Sequence edits in a minibinder against a PaREP1 family protein

The target was a PaREP1 family protein from Thermoprotei.

Target sequence: MKQFSTAKFEEEIARKFLEENLIRNSAGKTYQSWKALVAAFASKNREKLKSLFQGKVRIKGGKKVEKVDWIIAVMPSTVLKIVAQTIGGKIDVYTNLALLIHSYQYNGPDSQGILSPYINDESAKADIVKLLDIINEILKEEGVKE

Starting binder sequence: MKEFYDPDDLEPFRQLFNVLFLELLESPKTPEGLAELKEVARIQDAFDDMMDNGGGYIEFDGVRYTFEQFLALQARRFRRFRRR

Backbone model:
Amino acid sequence: MKQFSTAKFEEEIARKFLEENLIRNSAGKTYQSWKALVAAFASKNREKLKSLFQGKVRIKGGKKVEKVDWIIAVMPSTVLKIVAQTIGGKIDVYTNLALLIHSYQYNGPDSQGILSPYINDESAKADIVKLLDIINEILKEEGVKE
Amino acid sequence: MKEFYDPDDLEPFRQLFNVLFLELLESPKTPEGLAELKEVARIQDAFDDMMDNGGGYIEFDGVRYTFEQFLALQARRFRRFRRR
């Protein structure tokens, strides 16, 4: 599964960012890895998603493709949570963690908790490590090797 | 109807970013290497924003680019994609 391989590769890159103490950059790759993982499960749940994302979109060259297929391939941030909810289970719940990490990617730490839930980089790093470990656990369950 | 980029055209760039990040992260830590790493990350963020808006344009440093204009701007980094 190409999405699973991409998720694994990006998970590894995210850990290398942590080794270099580039925590916001690690947040970014962690989020991308999670989106790839969600896209893989979305592909497995295409029929459920088709009723949510009906119709077609026009792509370059004037071709039309099913909207659901475009959504699965691209996984835009604006639909990530509703896709995750449709998949359900731990994908739904852990997407909440991914979205918190994504807010930190763009806003950095926020001692007032308005733009980001993490008061400092260390708090954000703790959640980044947790989500990376979760990604690895899920990939292992799906048969993806280290 | 709004015209979106073909996801199959975008996937090679996602993999290119991953390869560039890995190469930079495994290279000696120089000021030049760290600056490039941060710039590649900024460029990837611009690509991700483009994907979120359906691929109509890339906004970078307050300027809107077509995809082709942006590839030309970043020619050094995207050389292998222009050979497709």
């Amino acid at each position: 599964m190409k999405q699973f391989s991409t998720a694994k590769f990006e998970e590894e890159i995210a850990r290398k960012f942590l080794e270099e103490n580039l925590i916001r950059n690690s947040a970014g790759k962690t989020y991308q890895s999670w989106k790839a993982l969600v896209a893989a499960f979305a592909s497995k749940n295409r029929e459920k998603l088709k009723s949510l994302f009906q119709g077609k979109v026009r792509i370059k060259g004037g071709k039309k493709v099913e909207k659901v297929d475009w959504i699965i391939a691209v996984m835009p941030s604006t639909v990530l949570k509703i896709v995750a909810q449709t998949i359900g289970g731990k994908i739904d719940v852990y997407t909440n963690l991914a979205l918190l990490i994504h807010s930190y990617q763009y806003n950095g730490p926020d001692s007032q908790g308005i733009l980001s839930p993490y008061i400092n980089d260390e708090s954000a790093k703790a959640d980044i490590v947790k989500l990376l470990d979760i990604i690895n656990e899920i990939l292992k369950e799906e048969g993806v090797k280290e | 109807m709004k015209e979106f980029y073909d996801p199959d055209d975008l996937e090679p760039f996602r993999q290119l970013f991953n390869v560039l990040f890995l190469e930079l992260l495994e290279s000696p830590k120089t000021p030049e290497g760290l600056a490039e790493l941060k710039e590649v990350a900024r460029i990837q963020d611009a690509f991700d924003d483009m994907m979120d808006n359906g691929g109509g344009y890339i906004e970078f440093d307050g300027v809107r680019y077509t995809f082709e204009q942006f590839l030309a701007l970043q020619a050094r980094r995207f050389r292998r994609f222009r050979r497709r």

All structures and effects on binding described here were computed, and are best read as plausible estimates rather than measurements.

1. Introducing G54->A was predicted to leave binding essentially intact. Neither glycine nor alanine at this binder loop position made a lasting contact with the target, although binder M1 lost its contact with target R58. The starting sequence remained the working design.

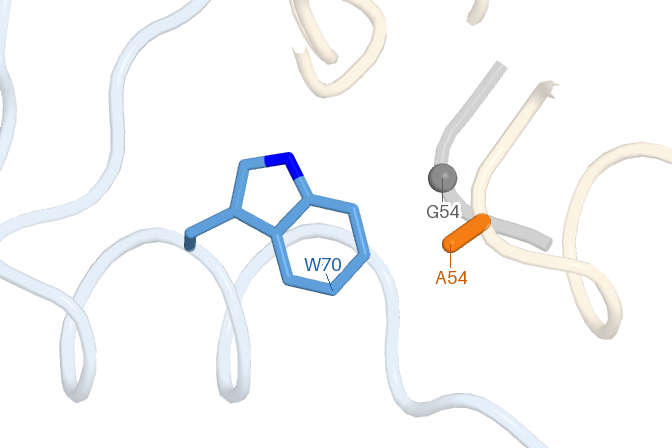
G54->A near target W70, with the old side chain in gray, the new one in orange and the target residue in blue. The close-ups each come from a single predicted structure, whose polar contacts are dashed; the description keeps to bonds found in a majority of the models.

2. With the working design as the baseline, G33->N raised predicted affinity. Position 33, in the binder's second helix, had no persistent target contact before or after. Elsewhere, binder Y5 traded a backbone hydrogen bond to target W70 for contact with target K60, and binder R14 gained a hydrogen bond to target Q32. These shifts did not clearly explain the gain. The edit was carried forward.

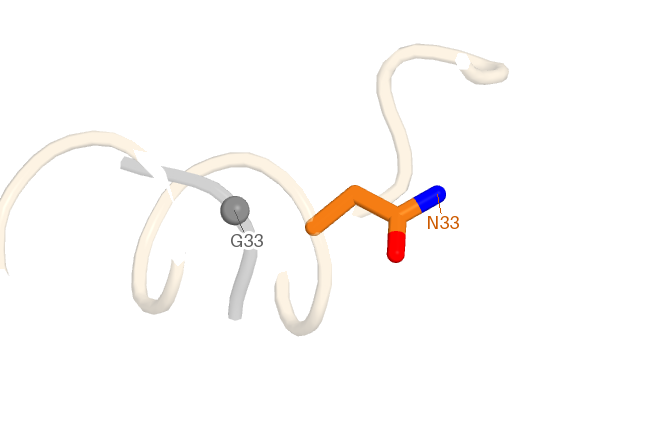
G33->N, with no target residue near enough to be drawn.

3. The predicted effect of Q15->L + K29->R + Q44->Y on binding was strongly detrimental. In the first helix, leucine could not keep the hydrogen bond from binder Q15 to target E10 and only grazed target F9. Binder R29, in a loop, formed a salt bridge with target E20. In the second helix, binder Q44 had rested against target F17 and K29, whereas tyrosine lay against target Q32. The lost hydrogen bond or the bulky ring may have been responsible, but no edit was isolated, and the mutant was discarded.

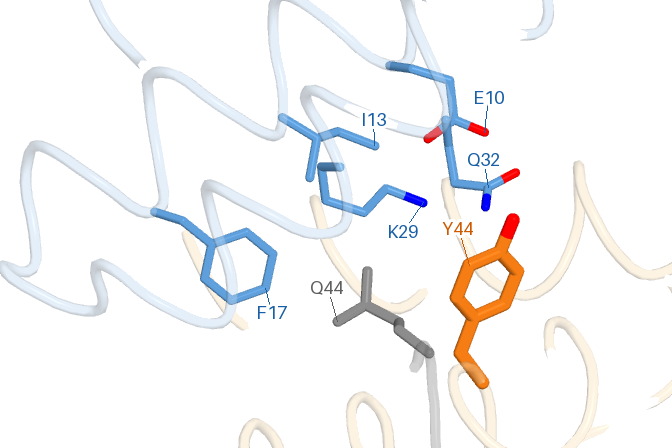
Q44->Y with target E10, I13, F17, K29 and Q32.

4. Mutant D48->Y, modelled against the target, showed a large loss in affinity. In the second helix, binder D48 had formed a salt bridge with target K29, despite lying near the like charge of target E10. Tyrosine kept the contact with target Q32 and hydrogen-bonded to target E10, but gave up the salt bridge. This suggested that a compact carboxylate suited the site better than a large neutral ring, and D48 was retained.

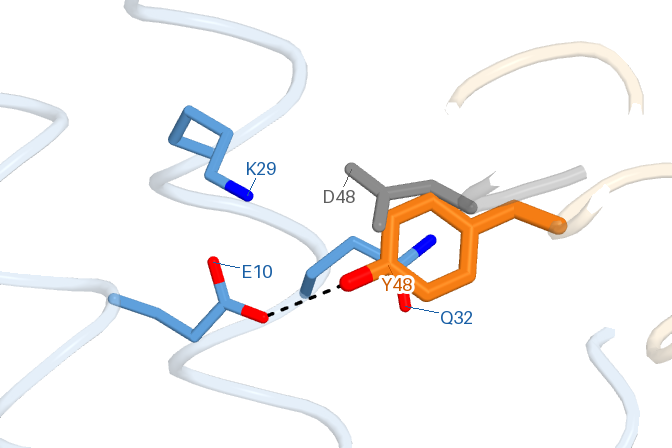
D48->Y with target E10, K29 and Q32.

5. Introducing D45->E left predicted binding about the same. Aspartate in the second helix had hydrogen-bonded to target N25, while the longer glutamate only brushed target Q105. That bond therefore appeared dispensable, and the working design was unchanged.

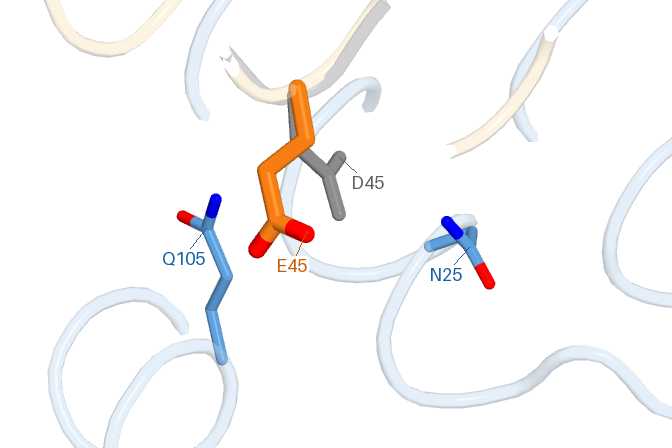
D45->E with target N25 and Q105.

6. Relative to the working design, E68->V kept computed affinity near baseline. Valine removed a salt bridge between the binder's third helix and target K60, while binder F4 and Y5 gained contacts with target I59 and W70, respectively. Either the bridge contributed little, as is common for exposed ion pairs, or these contacts offset its loss. The edit was not kept.

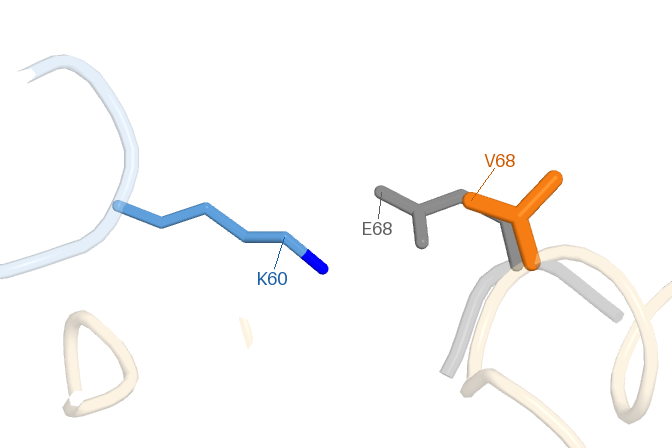
E68->V with target K60.

7. The predicted effect of F4->L + F21->L + G54->P was neutral. In the N-terminal loop, binder L4 still lay against target V57 and W70, and its backbone bonded to that of target R58 as well as K60. In the first helix, binder L21 kept target F17 but exchanged target I13 and K16 for K29. Binder P54 settled against target W70, which glycine had only skimmed. Leucine seemed an adequate substitute for either phenylalanine, but the mutant was not adopted.

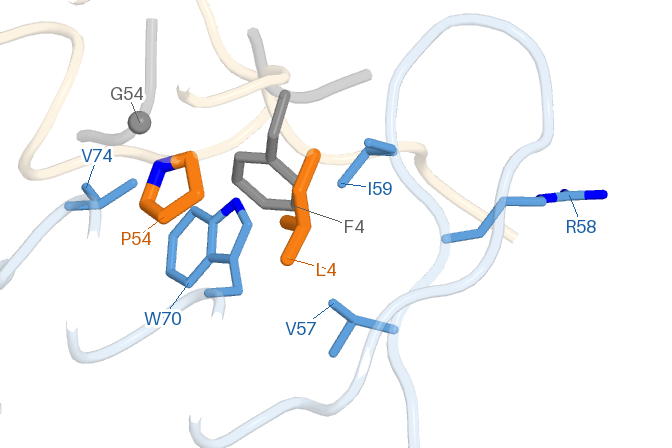
F4->L + G54->P with target V57, R58, I59, W70 and V74.

8. Mutant F4->L + D8->A + F21->L showed no appreciable change in predicted affinity. Binder L4 preserved the contacts of phenylalanine, and binder L21 met target I13, F17 and K29. Alanine removed the salt bridge from binder D8, early in the first helix, to target K2, so this ion pair seemed inessential. The working design stayed as it was.

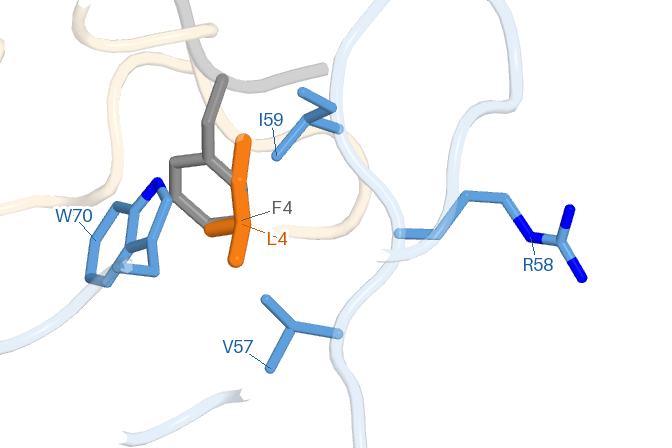
F4->L with target V57, R58, I59 and W70.

9. Introducing N18->A was predicted to lower binding. Binder N18, in the first helix, had lain against target F9 and I13 while hydrogen-bonding to target E10 and K29. Alanine kept the nonpolar contacts but lost the hydrogen bonds, pointing to the amide as the useful part of the side chain. The edit was rejected.

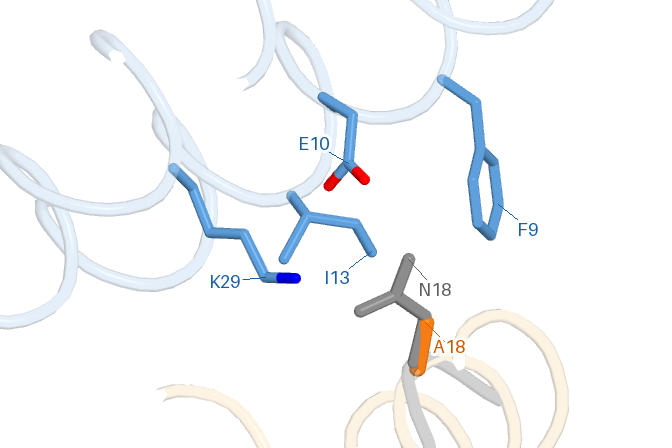
N18->A with target F9, E10, I13 and K29.

10. With the working design as the baseline, N18->T sharply lowered predicted affinity. Threonine kept only the contact with target F9, losing target I13 along with the hydrogen bonds to target E10 and K29. Its hydroxyl probably could not reach the amide's partners, and its branched shape may have fitted the helix less well than alanine. Binder N18 was retained.

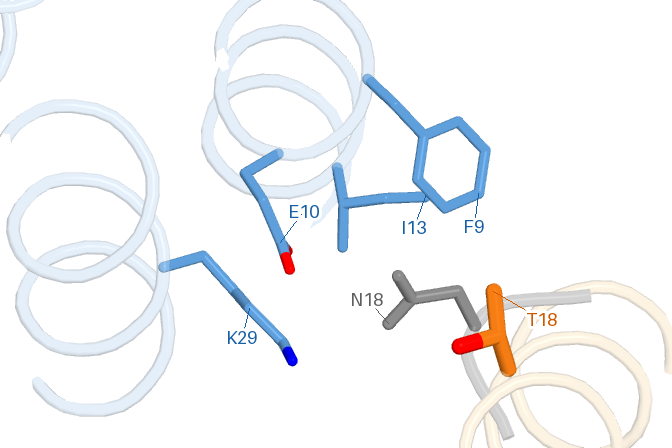
N18->T with target F9, E10, I13 and K29.

11. The computed effect of M1->G + F21->L + Q44->S on binding was favorable. Glycine removed a faint contact with target R58, and binder L21 stayed against target I13 and F17 while releasing K16. Binder S44 hydrogen-bonded to target K29, where glutamine had simply rested against target F17 and K29. Since F21->L had already appeared in neutral mutants, the small polar serine was a plausible source of the gain, though its share could not be separated from the others. All three edits entered the working design.

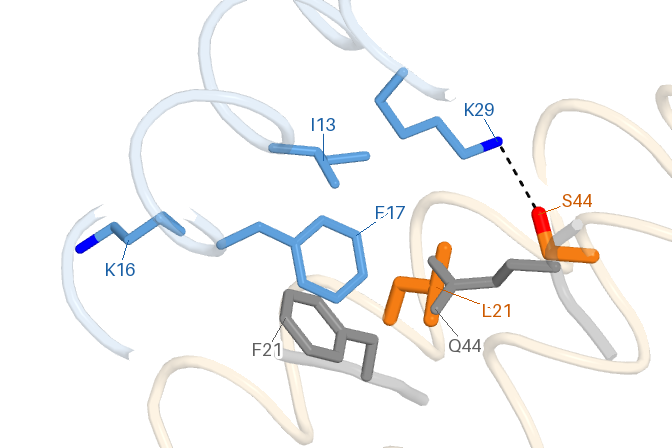
F21->L + Q44->S with target I13, K16, F17 and K29.

12. Mutant F4->L + L22->Y + G54->I showed a loss in predicted affinity. Binder L4 again held target V57 and W70. In the first helix, binder Y22 added target I13 to leucine's contacts with target F9 and K16. Binder I54 reached target W70 and P76, while binder M51 lost target V74. Because F4->L had been tolerated earlier, the added bulk at 22 or 54 was the likelier cause, despite the new contacts. The mutant was discarded.

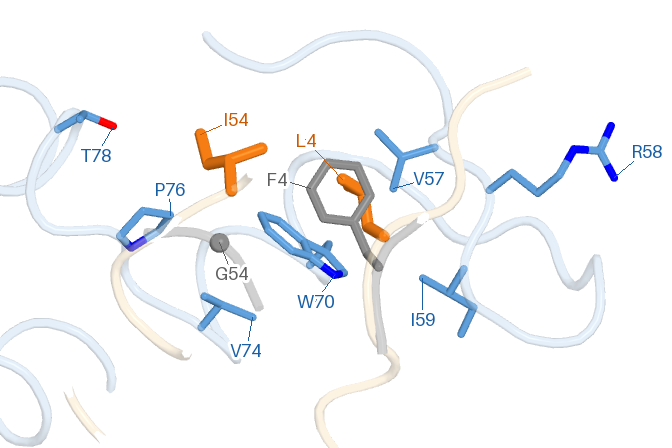
F4->L + G54->I with target V57, R58, I59, W70, V74, P76 and T78.

13. Introducing E36->A was predicted to leave binding intact. Neither side chain at this second-helix position engaged the target consistently, so removing the charge presumably mattered little. The edit was not carried forward.

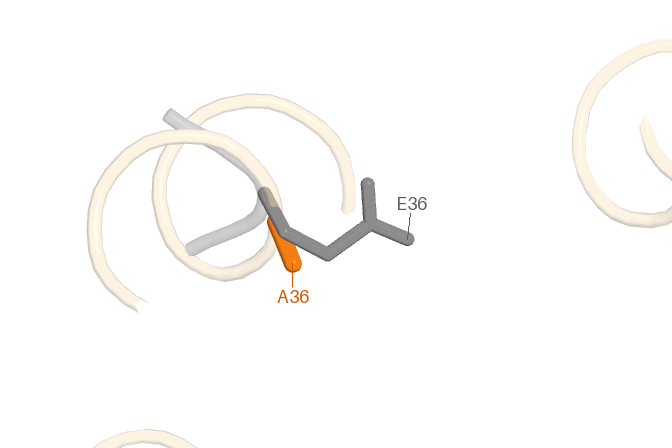
E36->A, with no target residue near enough to be drawn.

14. Against the working design, V19->I kept modelled affinity at baseline. Both branched side chains lay against target F9 from the first helix, and the extra carbon brought no evident benefit. Binder E11 and L21 lost contact with target K2 and I13, respectively. Valine was retained.

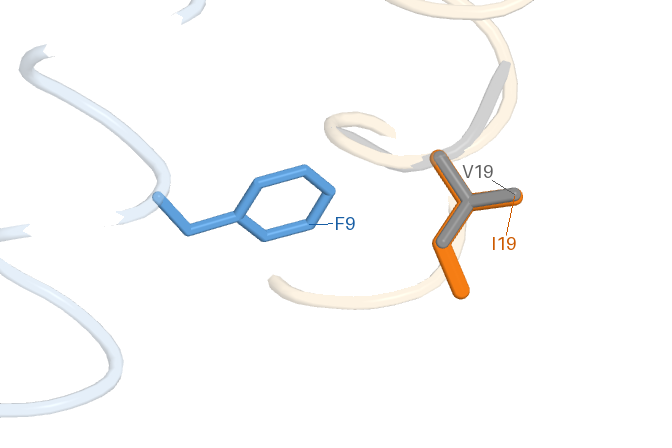
V19->I with target F9.

15. The predicted effect of F4->L + M51->V + R82->E was neutral. Binder L4 added target I59 to the existing contacts, and binder V51, in the second helix, met target V74 as methionine had. The charge reversal in the third helix involved no stable target contact. Smaller hydrophobic residues thus appeared sufficient at 4 and 51, but the working design was unchanged.

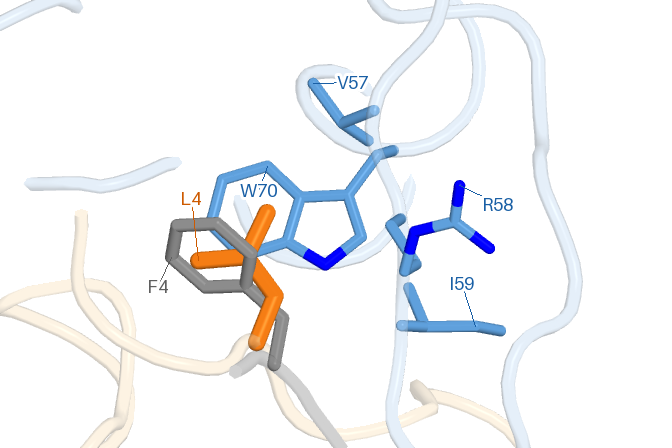
F4->L with target V57, R58, I59 and W70.

16. Mutant E11->Y + K29->E + D49->N showed essentially no change in computed affinity. Binder Y11, in the first helix, touched target K2 as glutamate had, and binder N49, in the second, kept the hydrogen bond to target Y106. Binder E29 replaced a salt bridge to target E20 with a pairing of like charges. Any penalty was apparently small or was offset, perhaps by the restored salt bridge from binder R14 to target E10. The edits were not kept.

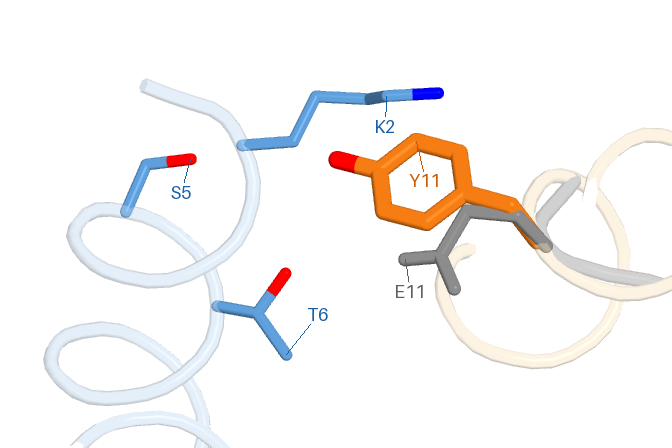
E11->Y with target K2, S5 and T6.

17. Introducing V19->L + E26->M + D45->N left predicted binding about the same. Binder L19 met target F9 more lightly than valine had, and binder N45 remained marginal, just reaching target Q105. In the first helix, binder M26 lay alongside target K16 in place of a salt bridge, possibly compensating through contact with the lysine's hydrocarbon stem. The mutant was not adopted.

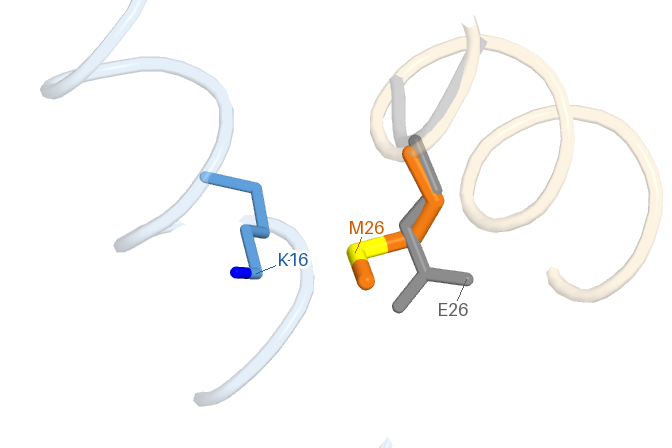
E26->M with target K16.

The best design overall was mutant 11, which carried M1->G + F21->L + G33->N + Q44->S relative to the start. It was predicted to bind better than the starting design, and its interface was modelled with confidence.

Final binder sequence: GKEFYDPDDLEPFRQLFNVLLLELLESPKTPENLAELKEVARISDAFDDMMDNGGGYIEFDGVRYTFEQFLALQARRFRRFRRR

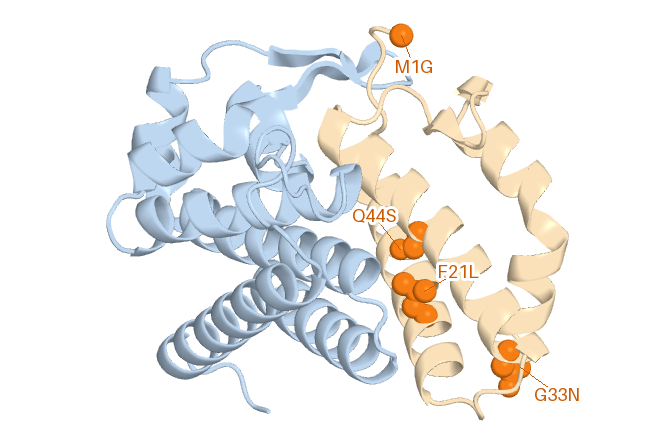
The final complex, with the target in pale blue, the binder in pale orange and the side chains that differ from the start as orange spheres.

Taken together, the predictions favored compact polar side chains around target E10 and K29. The clearest preferences were for asparagine at binder position 18, hydrogen-bonded to both, and aspartate at 48, paired with target K29. Serine at 44 bonded to the same lysine, although it was tested only in combination. Asparagine at 33 was also favored, for reasons the contacts did not reveal.

Around this polar center, the favored design placed hydrophobic binder residues 19, 21, 22 and 25 along target F9, I13, K16 and F17. Binder F4, P7 and M51 covered a second patch, formed by target V57, W70, A73 and V74. Conservative hydrophobic exchanges were tolerated at 4, 19, 21 and 51, and the salt bridges from binder positions 8, 26, 29 and 68 appeared expendable. The predictions argued against replacing the amide at 18 with alanine or threonine and against tyrosine at 48. Less certainly, because the edits came in groups, they disfavored leucine at 15 and added bulk in the form of tyrosine at 22 or 44 or isoleucine at 54.